# Redesigning a nanobody against a Sphaerochaeta HI0074 protein

The target was the substrate-binding subunit of an HI0074 family nucleotidyltransferase from Sphaerochaeta.

Target sequence: MSRDIPWVNHLSHYALALSQLADAVVLAKQRSLSALEQQGMIHSFENTHELSWKLLRNYLKDQDIQKLYGPKDAVHAALAVGLIQEGKPWMDMIRDCGLIYDLEFTDEIVTRITGSYIHNFQKLLETFDGFRVK

Starting nanobody, numbered sequentially rather than by an antibody scheme: QVQLVESGGGLVQAGGSLRLSCAASGSNIKYYLVGWYRQAPGKQRELVAAILGSSYRSYADSVKGRFTLSRDNAKNTVYLQMNSLKPEDTAVYYCNVGNGKDYWGQGTQVTVSS

The two are predicted to dock like this:
């Protein structure tokens, strides 16, 4: 039993953040969101995304992969080692995090969260949970 | 290539119970948001319940306290236990999973007689 795996704690925090994002996604699937609810979803998305790339970074550091200074570095390294299969959605998330304060883009970001990004976060959870139970 | 098969629908008297199943293949649905939707004739499809992971469960107000989600990971199957059924619950029930795109089953008919 491994007792000193730092990314396992990050996985727990990531799973909680994803659960909170799912609450907002489910609401969006039931009805149109108010402006306040859209901002709540975007906040949850930003938090989940931050935890996702920190999870990637901590796992990759444990694999002796260095120089991961931000989310773009984490995505490129994760692609190279096969932790994620497609880079485009992850790069799109980085772009959208830079646009969260521009209300012109709110509807598009909400649409991409509910229709695309939630699935990428769920796939990442499956991948890391598989590592933990091995 | 996710495939979903709903079952367990049928005809039941008001106040009765049914248990719907959504059996999945091609994806481990434990990790994905699984939704039960329903569509009555002439109405839009509506989300009635959703499950994710070990603890997340959400229910539409119209079914809270009457419908319960569960999952059997060994069978890769999500269940919707429907109690205290009302004629208003009559609909085709669909299972939905998102894994890169939305996947839908063919649906199972639930008819609640008054």
């Amino acid at each position: 039993m491994s007792r000193d795996i730092p990314w396992v704690n990050h996985l727990s925090h990531y799973a909680l953040a994803l659960s909170q994002l799912a609450d907002a996604v489910v609401l969006a699937k039931q009805r149109s969101l108010s402006a306040l609810e859209q901002q709540g979803m975007i906040h949850s998305f930003e938090n989940t995304h931050e935890l996702s790339w920190k999870l990637l970074r901590n796992y990759l550091k444990d694999q002796d992969i260095q120089k991961l200074y931000g989310p773009k570095d984490a995505v490129h390294a994760a692609l190279a080692v096969g932790l994620i299969q497609e880079g485009k959605p992850w790069m799109d998330m980085i772009r959208d995090c830079g646009l969260i304060y521009d209300l012109e883009f709110t509807d598009e970001i909400v649409t991409r969260i509910t229709g695309s990004y939630i699935h990428n976060f769920q796939k990442l959870l499956e991948t890391f949970d598989g590592f933990r139970v091995k | 290539q996710v495939q979903l098969v709903e079952s367990g629908g049928g005809l039941v008297q008001a106040g009765g119970s049914l248990r719907l199943s959504c059996a999945a293949s091609g994806s481990n649905i434990k990790y994905y948001l699984v939704g039960w939707y329903r569509q009555a004739p002439g109405k839009q499809r509506e989300l009635v319940a959703a499950i994710l992971g070990s603890s997340y469960r959400s229910y539409a107000d119209s079914v809270k306290g009457r419908f319960t989600l569960s999952r059997d990971n060994a069978k890769n199957t999500v269940y919707l236990q429907m109690n205290s059924l009302k004629p208003e619950d009559t609909a085709v029930y669909y299972c939905n999973v998102g894994n890169g795109k939305d996947y839908w089953g063919q649906g199972t008919q639930v008819t609640v007689s008054s």

Nothing here was measured, and every structure and outcome is a computed prediction.

Step 1. The first substitution was Leu52 to Ser, in the binder's CDR2, where the leucine only grazed the target's Leu18, Ala22 and Gln122. In this variant, predicted recognition of the target was greatly improved over the starting design. Ser52 sat against Ala22 and hydrogen-bonded to target Asp23. The pose shifted too, moving binder Leu33 from target Val26 to Val25 and breaking a salt bridge between binder Lys30 and target Asp129. A small polar side chain probably let the loop settle where a bulky one could not. The variant became the parent, the design on which further substitutions were made.

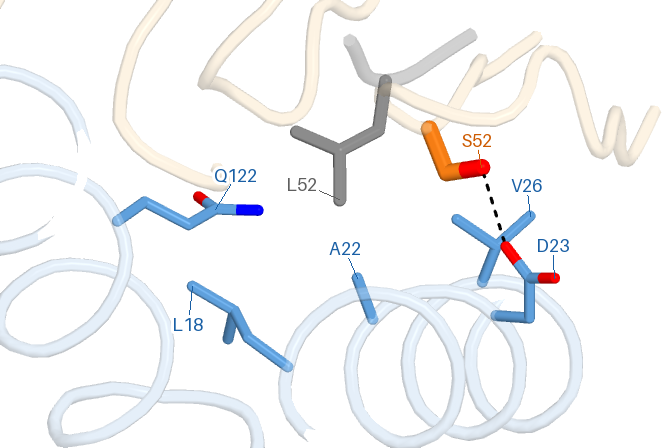
Leu52 to Ser, with the old side chain in gray, the new one in orange, and target Leu18, Ala22, Asp23, Val26 and Gln122 in blue. These views use one predicted model apiece and draw its polar contacts as dashes; some don't hold up in repeat predictions, and the text doesn't count them.

Step 2. Ser27 to Tyr changed a CDR1 residue that made only glancing contact with target Glu126. The variant was predicted to be a weaker binder than the parent and was dropped. The tyrosine brushed Glu126 just as lightly, so the larger ring gained nothing, though the contacts do not explain why it did harm.

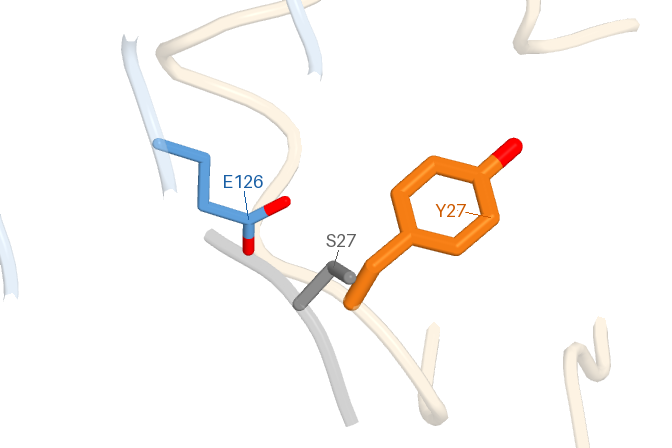
Ser27 to Tyr, shown with target Glu126.

Step 3. Ser58 to Asp in CDR2 was paired with Asn99 to Lys in CDR3. Ser58 had touched target Val26 and Gln30 and hydrogen-bonded to the Val26 backbone, while Asn99 had bonded to target Lys29 and the Thr114 backbone and rested on Ile118. In the prediction, the pair fell far short of the parent and was discarded. Asp58 kept only Gln30. Lys99 traded the old contacts for a salt bridge with target Glu126, but lay near the like charge of target Lys123. Lost hydrogen bonds and repulsion may both have contributed, and neither substitution can be blamed alone.

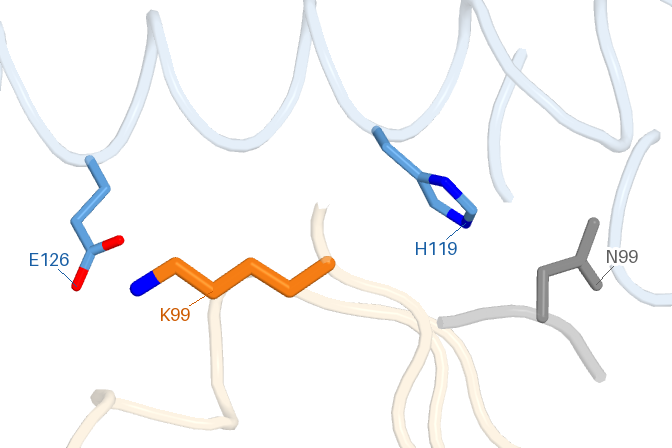
Asn99 to Lys, with the old binder overlaid on the new pose beside target His119 and Glu126.

Step 4. Tyr56 to Gly removed a CDR2 ring that lay across target Asp23, Val26 and Leu27. The variant's computed affinity was lower than the parent's, so the tyrosine stayed. Gly56 made a backbone hydrogen bond to Asp23, while elsewhere binder Asp102 lost its bond to target His119. The likely cost was leaving a partly hydrophobic patch uncovered, perhaps along with a floppier loop.

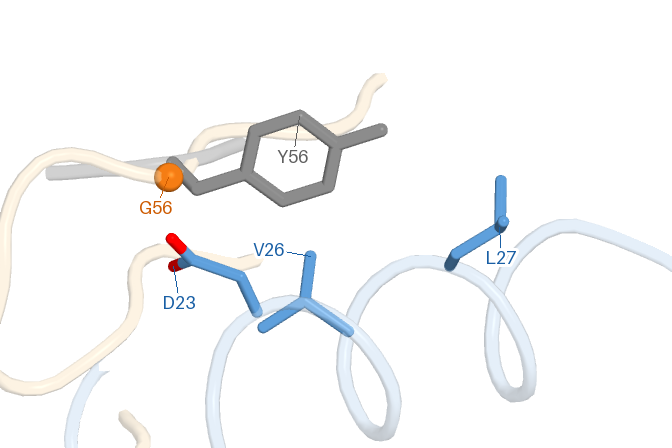
Tyr56 to Gly, shown with target Asp23, Val26 and Leu27.

Step 5. Tyr31 to Phe in CDR1 came with Asp102 to Pro in CDR3. Tyr31 had nestled against target Leu125, Glu126 and Asp129, hydrogen-bonding to the last, and Asp102 had bonded to target His119. The prediction marked this as a much worse binder, and neither substitution was kept. Phe31 ended up at target Ala15, Pro102 hardly reached His119, and binder Val2 and Ser27 took up contacts with Glu126 and Asp129, respectively. Losing the tyrosine hydroxyl may have unmoored CDR1, but the proline could also have disturbed the fit by constraining CDR3.

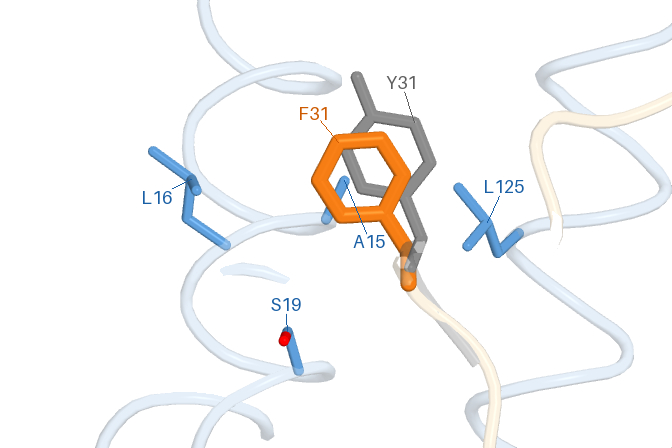
Tyr31 to Phe, with the old binder overlaid on the new pose beside target Ala15, Leu16, Ser19 and Leu125.

Step 6. Tyr56 to Lys replaced the CDR2 ring covering target Asp23, Val26 and Leu27. The model suggested that this left affinity about where it was, and the parent was retained. Lys56 still lay against Asp23 and Val26, although binder Ser52 lost touch with target Ala22 and binder Ser58 lost its bond to the Val26 backbone. Lysine's long hydrocarbon stem can probably stand in for much of the ring, as glycine could not.

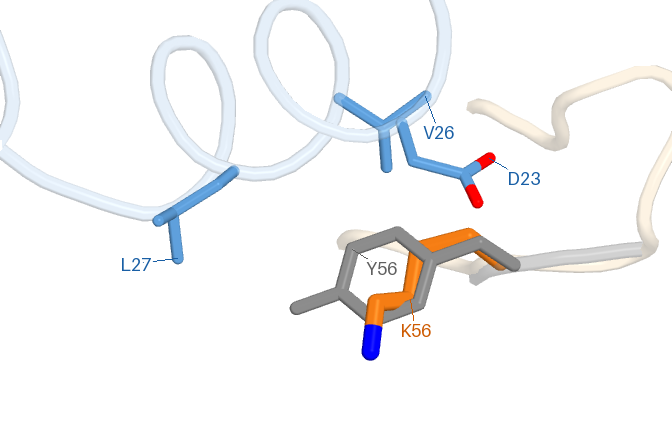
Tyr56 to Lys, shown with target Asp23, Val26 and Leu27.

Step 7. Gly98 to Asp added a side chain at a CDR3 position that only skimmed target His119. Predicted recognition of the target improved, and this variant became the parent. Asp98 formed a salt bridge with target Lys29 and both pressed against and hydrogen-bonded to His119. Binder Leu33 and Leu47 gained contact with target Lys29 and Gln30, respectively, while binder Tyr32 let go of target His119 and Lys123. A polar side chain in place of glycine plausibly gave CDR3 a firmer hold that outweighed the losses in CDR1.

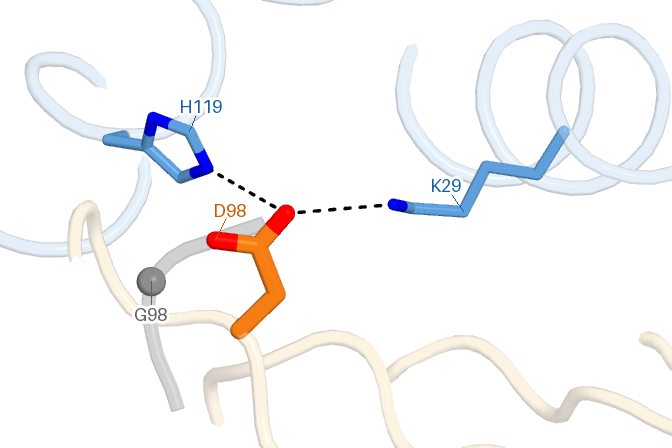
Gly98 to Asp, shown with target Lys29 and His119.

Step 8. Ser52 to Phe replaced the CDR2 serine that sat on target Ala22 and bonded to Asp23. This variant was modelled as a far weaker binder than the parent and was set aside. The ring reached instead to target Leu18, Ser19 and Gln122. In CDR1, Lys30 regained its salt bridge with target Asp129, but Tyr31, Tyr32 and Leu33 all lost contacts. As with the original leucine, a large hydrophobic group could not bond to Asp23 and probably forced a poorer seating.

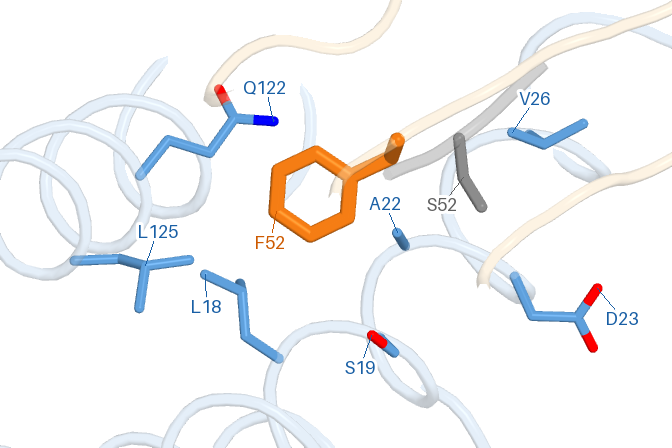
Ser52 to Phe, shown with target Leu18, Ser19, Ala22, Asp23, Val26, Gln122 and Leu125.

Step 9. Tyr32 to Arg changed a CDR1 residue that leaned on target Gln122 and Glu126 and hydrogen-bonded to the latter. The variant roughly matched the parent in predicted binding and was not adopted. Arg32 made a salt bridge with Glu126, the backbone of binder Gly100 gained a bond to target His119, and that of binder Tyr31 lost its bond to Gln122. Charge pairing seems to have been a fair trade for the ring's contacts.

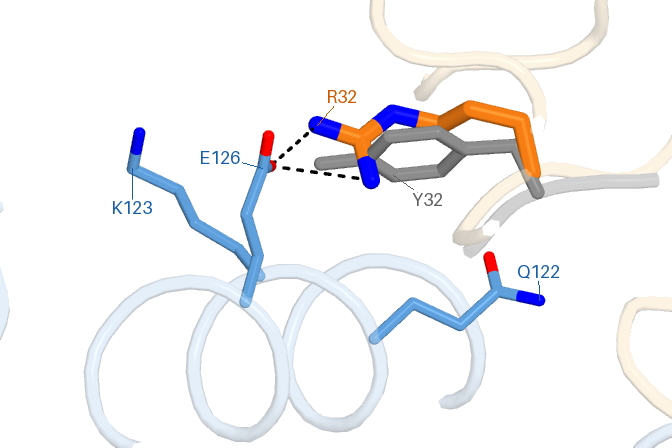
Tyr32 to Arg, shown with target Gln122, Lys123 and Glu126.

Step 10. Leu33 to Ile in CDR1 was combined with Asn99 to Thr in CDR3. Leu33 had rested on target Val25 and Lys29, while Asn99 by now only brushed target His119. The variant's affinity was computed to be higher, making it the new parent. Ile33 kept the leucine's partners and added target Val26, and the backbone of binder Ala60 gained a hydrogen bond to target Gln30. Thr99 remained peripheral. A snugger fit of isoleucine against the valines is plausible, but the two substitutions were never tested separately.

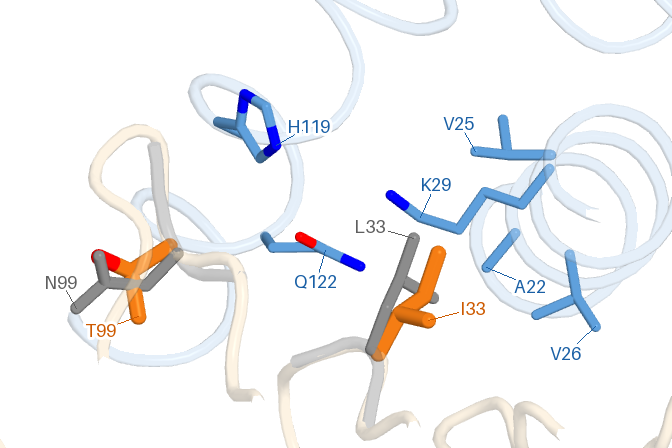
Leu33 to Ile and Asn99 to Thr, shown with target Ala22, Val25, Val26, Lys29, His119 and Gln122.

Step 11. Tyr31 to Phe was made together with Tyr56 to Asn. The binder's Tyr31 had lain along target Leu125, Glu126 and Asp129, bonding to Asp129 and, through its backbone, to Gln122, while Tyr56 had covered target Asp23 and Val26. The prediction pointed to a worse binder, so both tyrosines stayed. Phe31 held its place but lost the hydrogen bonds, and Asn56 touched only Asp23. Either the missing hydroxyl at 31 or the reduced cover over Val26 could account for the decline.

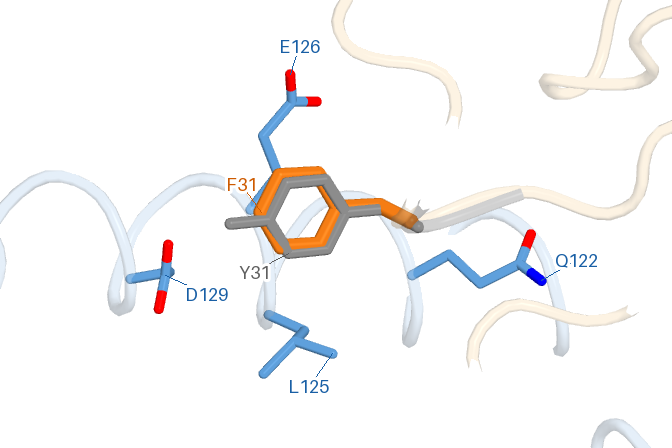
Tyr31 to Phe, shown with target Gln122, Leu125, Glu126 and Asp129.

Step 12. Asp98 to Ser altered the CDR3 residue that paired with target Lys29 and bonded to His119. According to the model, affinity stayed about the same, and the parent kept its aspartate. Ser98 lost the salt bridge but still touched and hydrogen-bonded to His119. This suggests that the advantage over glycine owed more to engaging the histidine than to the negative charge.

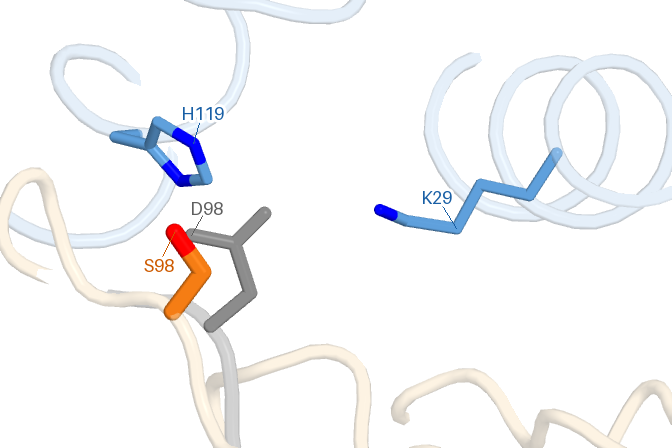
Asp98 to Ser, shown with target Lys29 and His119.

Step 13. Asn28 to Ser in CDR1 came with Lys101 to Asp in CDR3. Asn28 had only grazed target Glu126, and Lys101 had no consistent partner on the target. Predicted recognition was about equal to the parent's, and the pair was not carried forward. Ser28 and Asp101 were as uninvolved as their predecessors, though the backbone of binder Gly100 gained a bond to target His119. Even a charge reversal was tolerated, probably because it lay outside the contact surface.

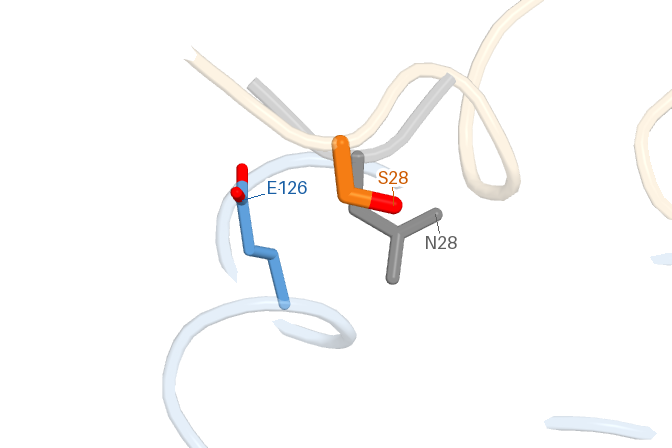
Asn28 to Ser, shown with target Glu126.

Step 14. Tyr59 to Phe took the hydroxyl off a CDR2 residue in light contact with target Gln30. The variant was predicted to be about as effective a binder as the parent, which stayed in place. Phe59 met Gln30 just as faintly, so this hydroxyl appears to have contributed little to the interface.

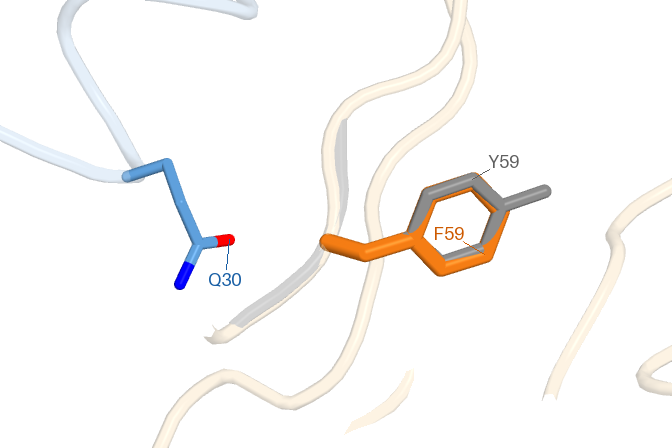
Tyr59 to Phe, shown with target Gln30.

Step 15. Tyr31 to Arg replaced the CDR1 ring that lay along target Leu125, Glu126 and Asp129 and hydrogen-bonded to Asp129. In modelled binding, it underperformed the parent by a wide margin and was rejected. Arg31 formed a salt bridge with Asp129 and kept both the Leu125 contact and the backbone bond to target Gln122, but no longer lay flush with Glu126 and Asp129. Farther off, binder Ser52 lost target Ala22 and binder Ala60 lost its bond to target Gln30. A complementary charge apparently could not replace the fit of a flat, rigid ring.

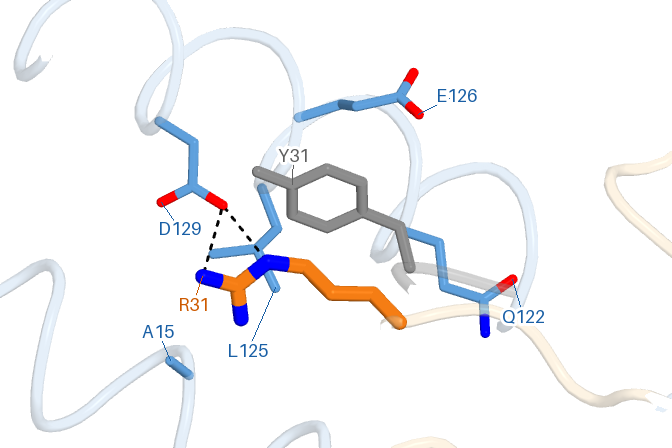
Tyr31 to Arg, shown with target Ala15, Gln122, Leu125, Glu126 and Asp129.

Step 16. Ser58 to Ala changed a CDR2 residue that touched target Val26 and Gln30 and bonded to Gln30 through both side chain and backbone. The model left affinity roughly where it was, and the serine was retained. Ala58 still fitted against Val26 and Gln30, but the hydrogen bonds disappeared, as did the contacts of binder Leu47 and Ala60 with Gln30. The polar network around Gln30 therefore seems to have added little, perhaps because water can satisfy such groups equally well.

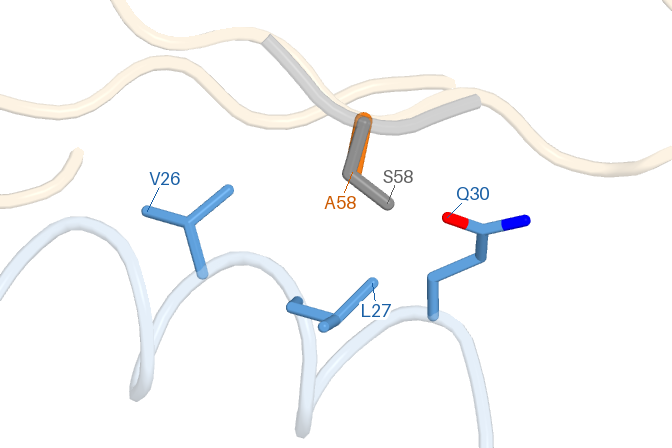
Ser58 to Ala, shown with target Val26, Leu27 and Gln30.

The best design overall was the one from step 10, carrying Leu33 to Ile, Leu52 to Ser, Gly98 to Asp and Asn99 to Thr. It was predicted to bind far better than the starting nanobody, and its interface was modelled with confidence.

Final sequence: QVQLVESGGGLVQAGGSLRLSCAASGSNIKYYIVGWYRQAPGKQRELVAAISGSSYRSYADSVKGRFTLSRDNAKNTVYLQMNSLKPEDTAVYYCNVDTGKDYWGQGTQVTVSS

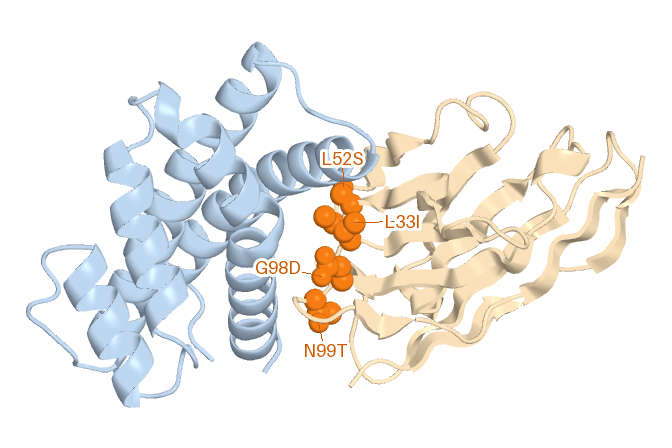
The whole final complex, with the target in pale blue, the binder in pale orange and the side chains that differ from the start as orange spheres.

The predictions favor a binder that spans two helical stretches of the target, Ala22 to Gln30 and His119 to Asp129. On the first, they favor a small hydrogen-bonding side chain at binder position 52, facing target Ala22 and Asp23, and one long enough at 56, such as tyrosine or lysine, to cover target Val26. Isoleucine at 33 suits target Val25 and Val26, although its apparent benefit was seen only alongside binder Thr99. A small neutral residue, serine or alanine, suffices at 58.

On the second stretch, they favor tyrosine at binder position 31, with its ring against target Leu125 and Glu126 and its hydroxyl bonded to Asp129. Position 32 can engage Glu126 with either tyrosine or arginine, and position 98 does well with a short polar side chain, aspartate or serine, that bonds to target His119.

The predictions argue against bulky hydrophobic residues at binder position 52, arginine at 31, glycine at 56 or 98, and tyrosine at 27. The binder substitutions to Phe31, Asn56, Asp58, Lys99 and Pro102 also deserve caution, though each was tested only in combination. Overall, a close fit with well-placed hydrogen bonds was a better guide to predicted binding than the presence of a salt bridge.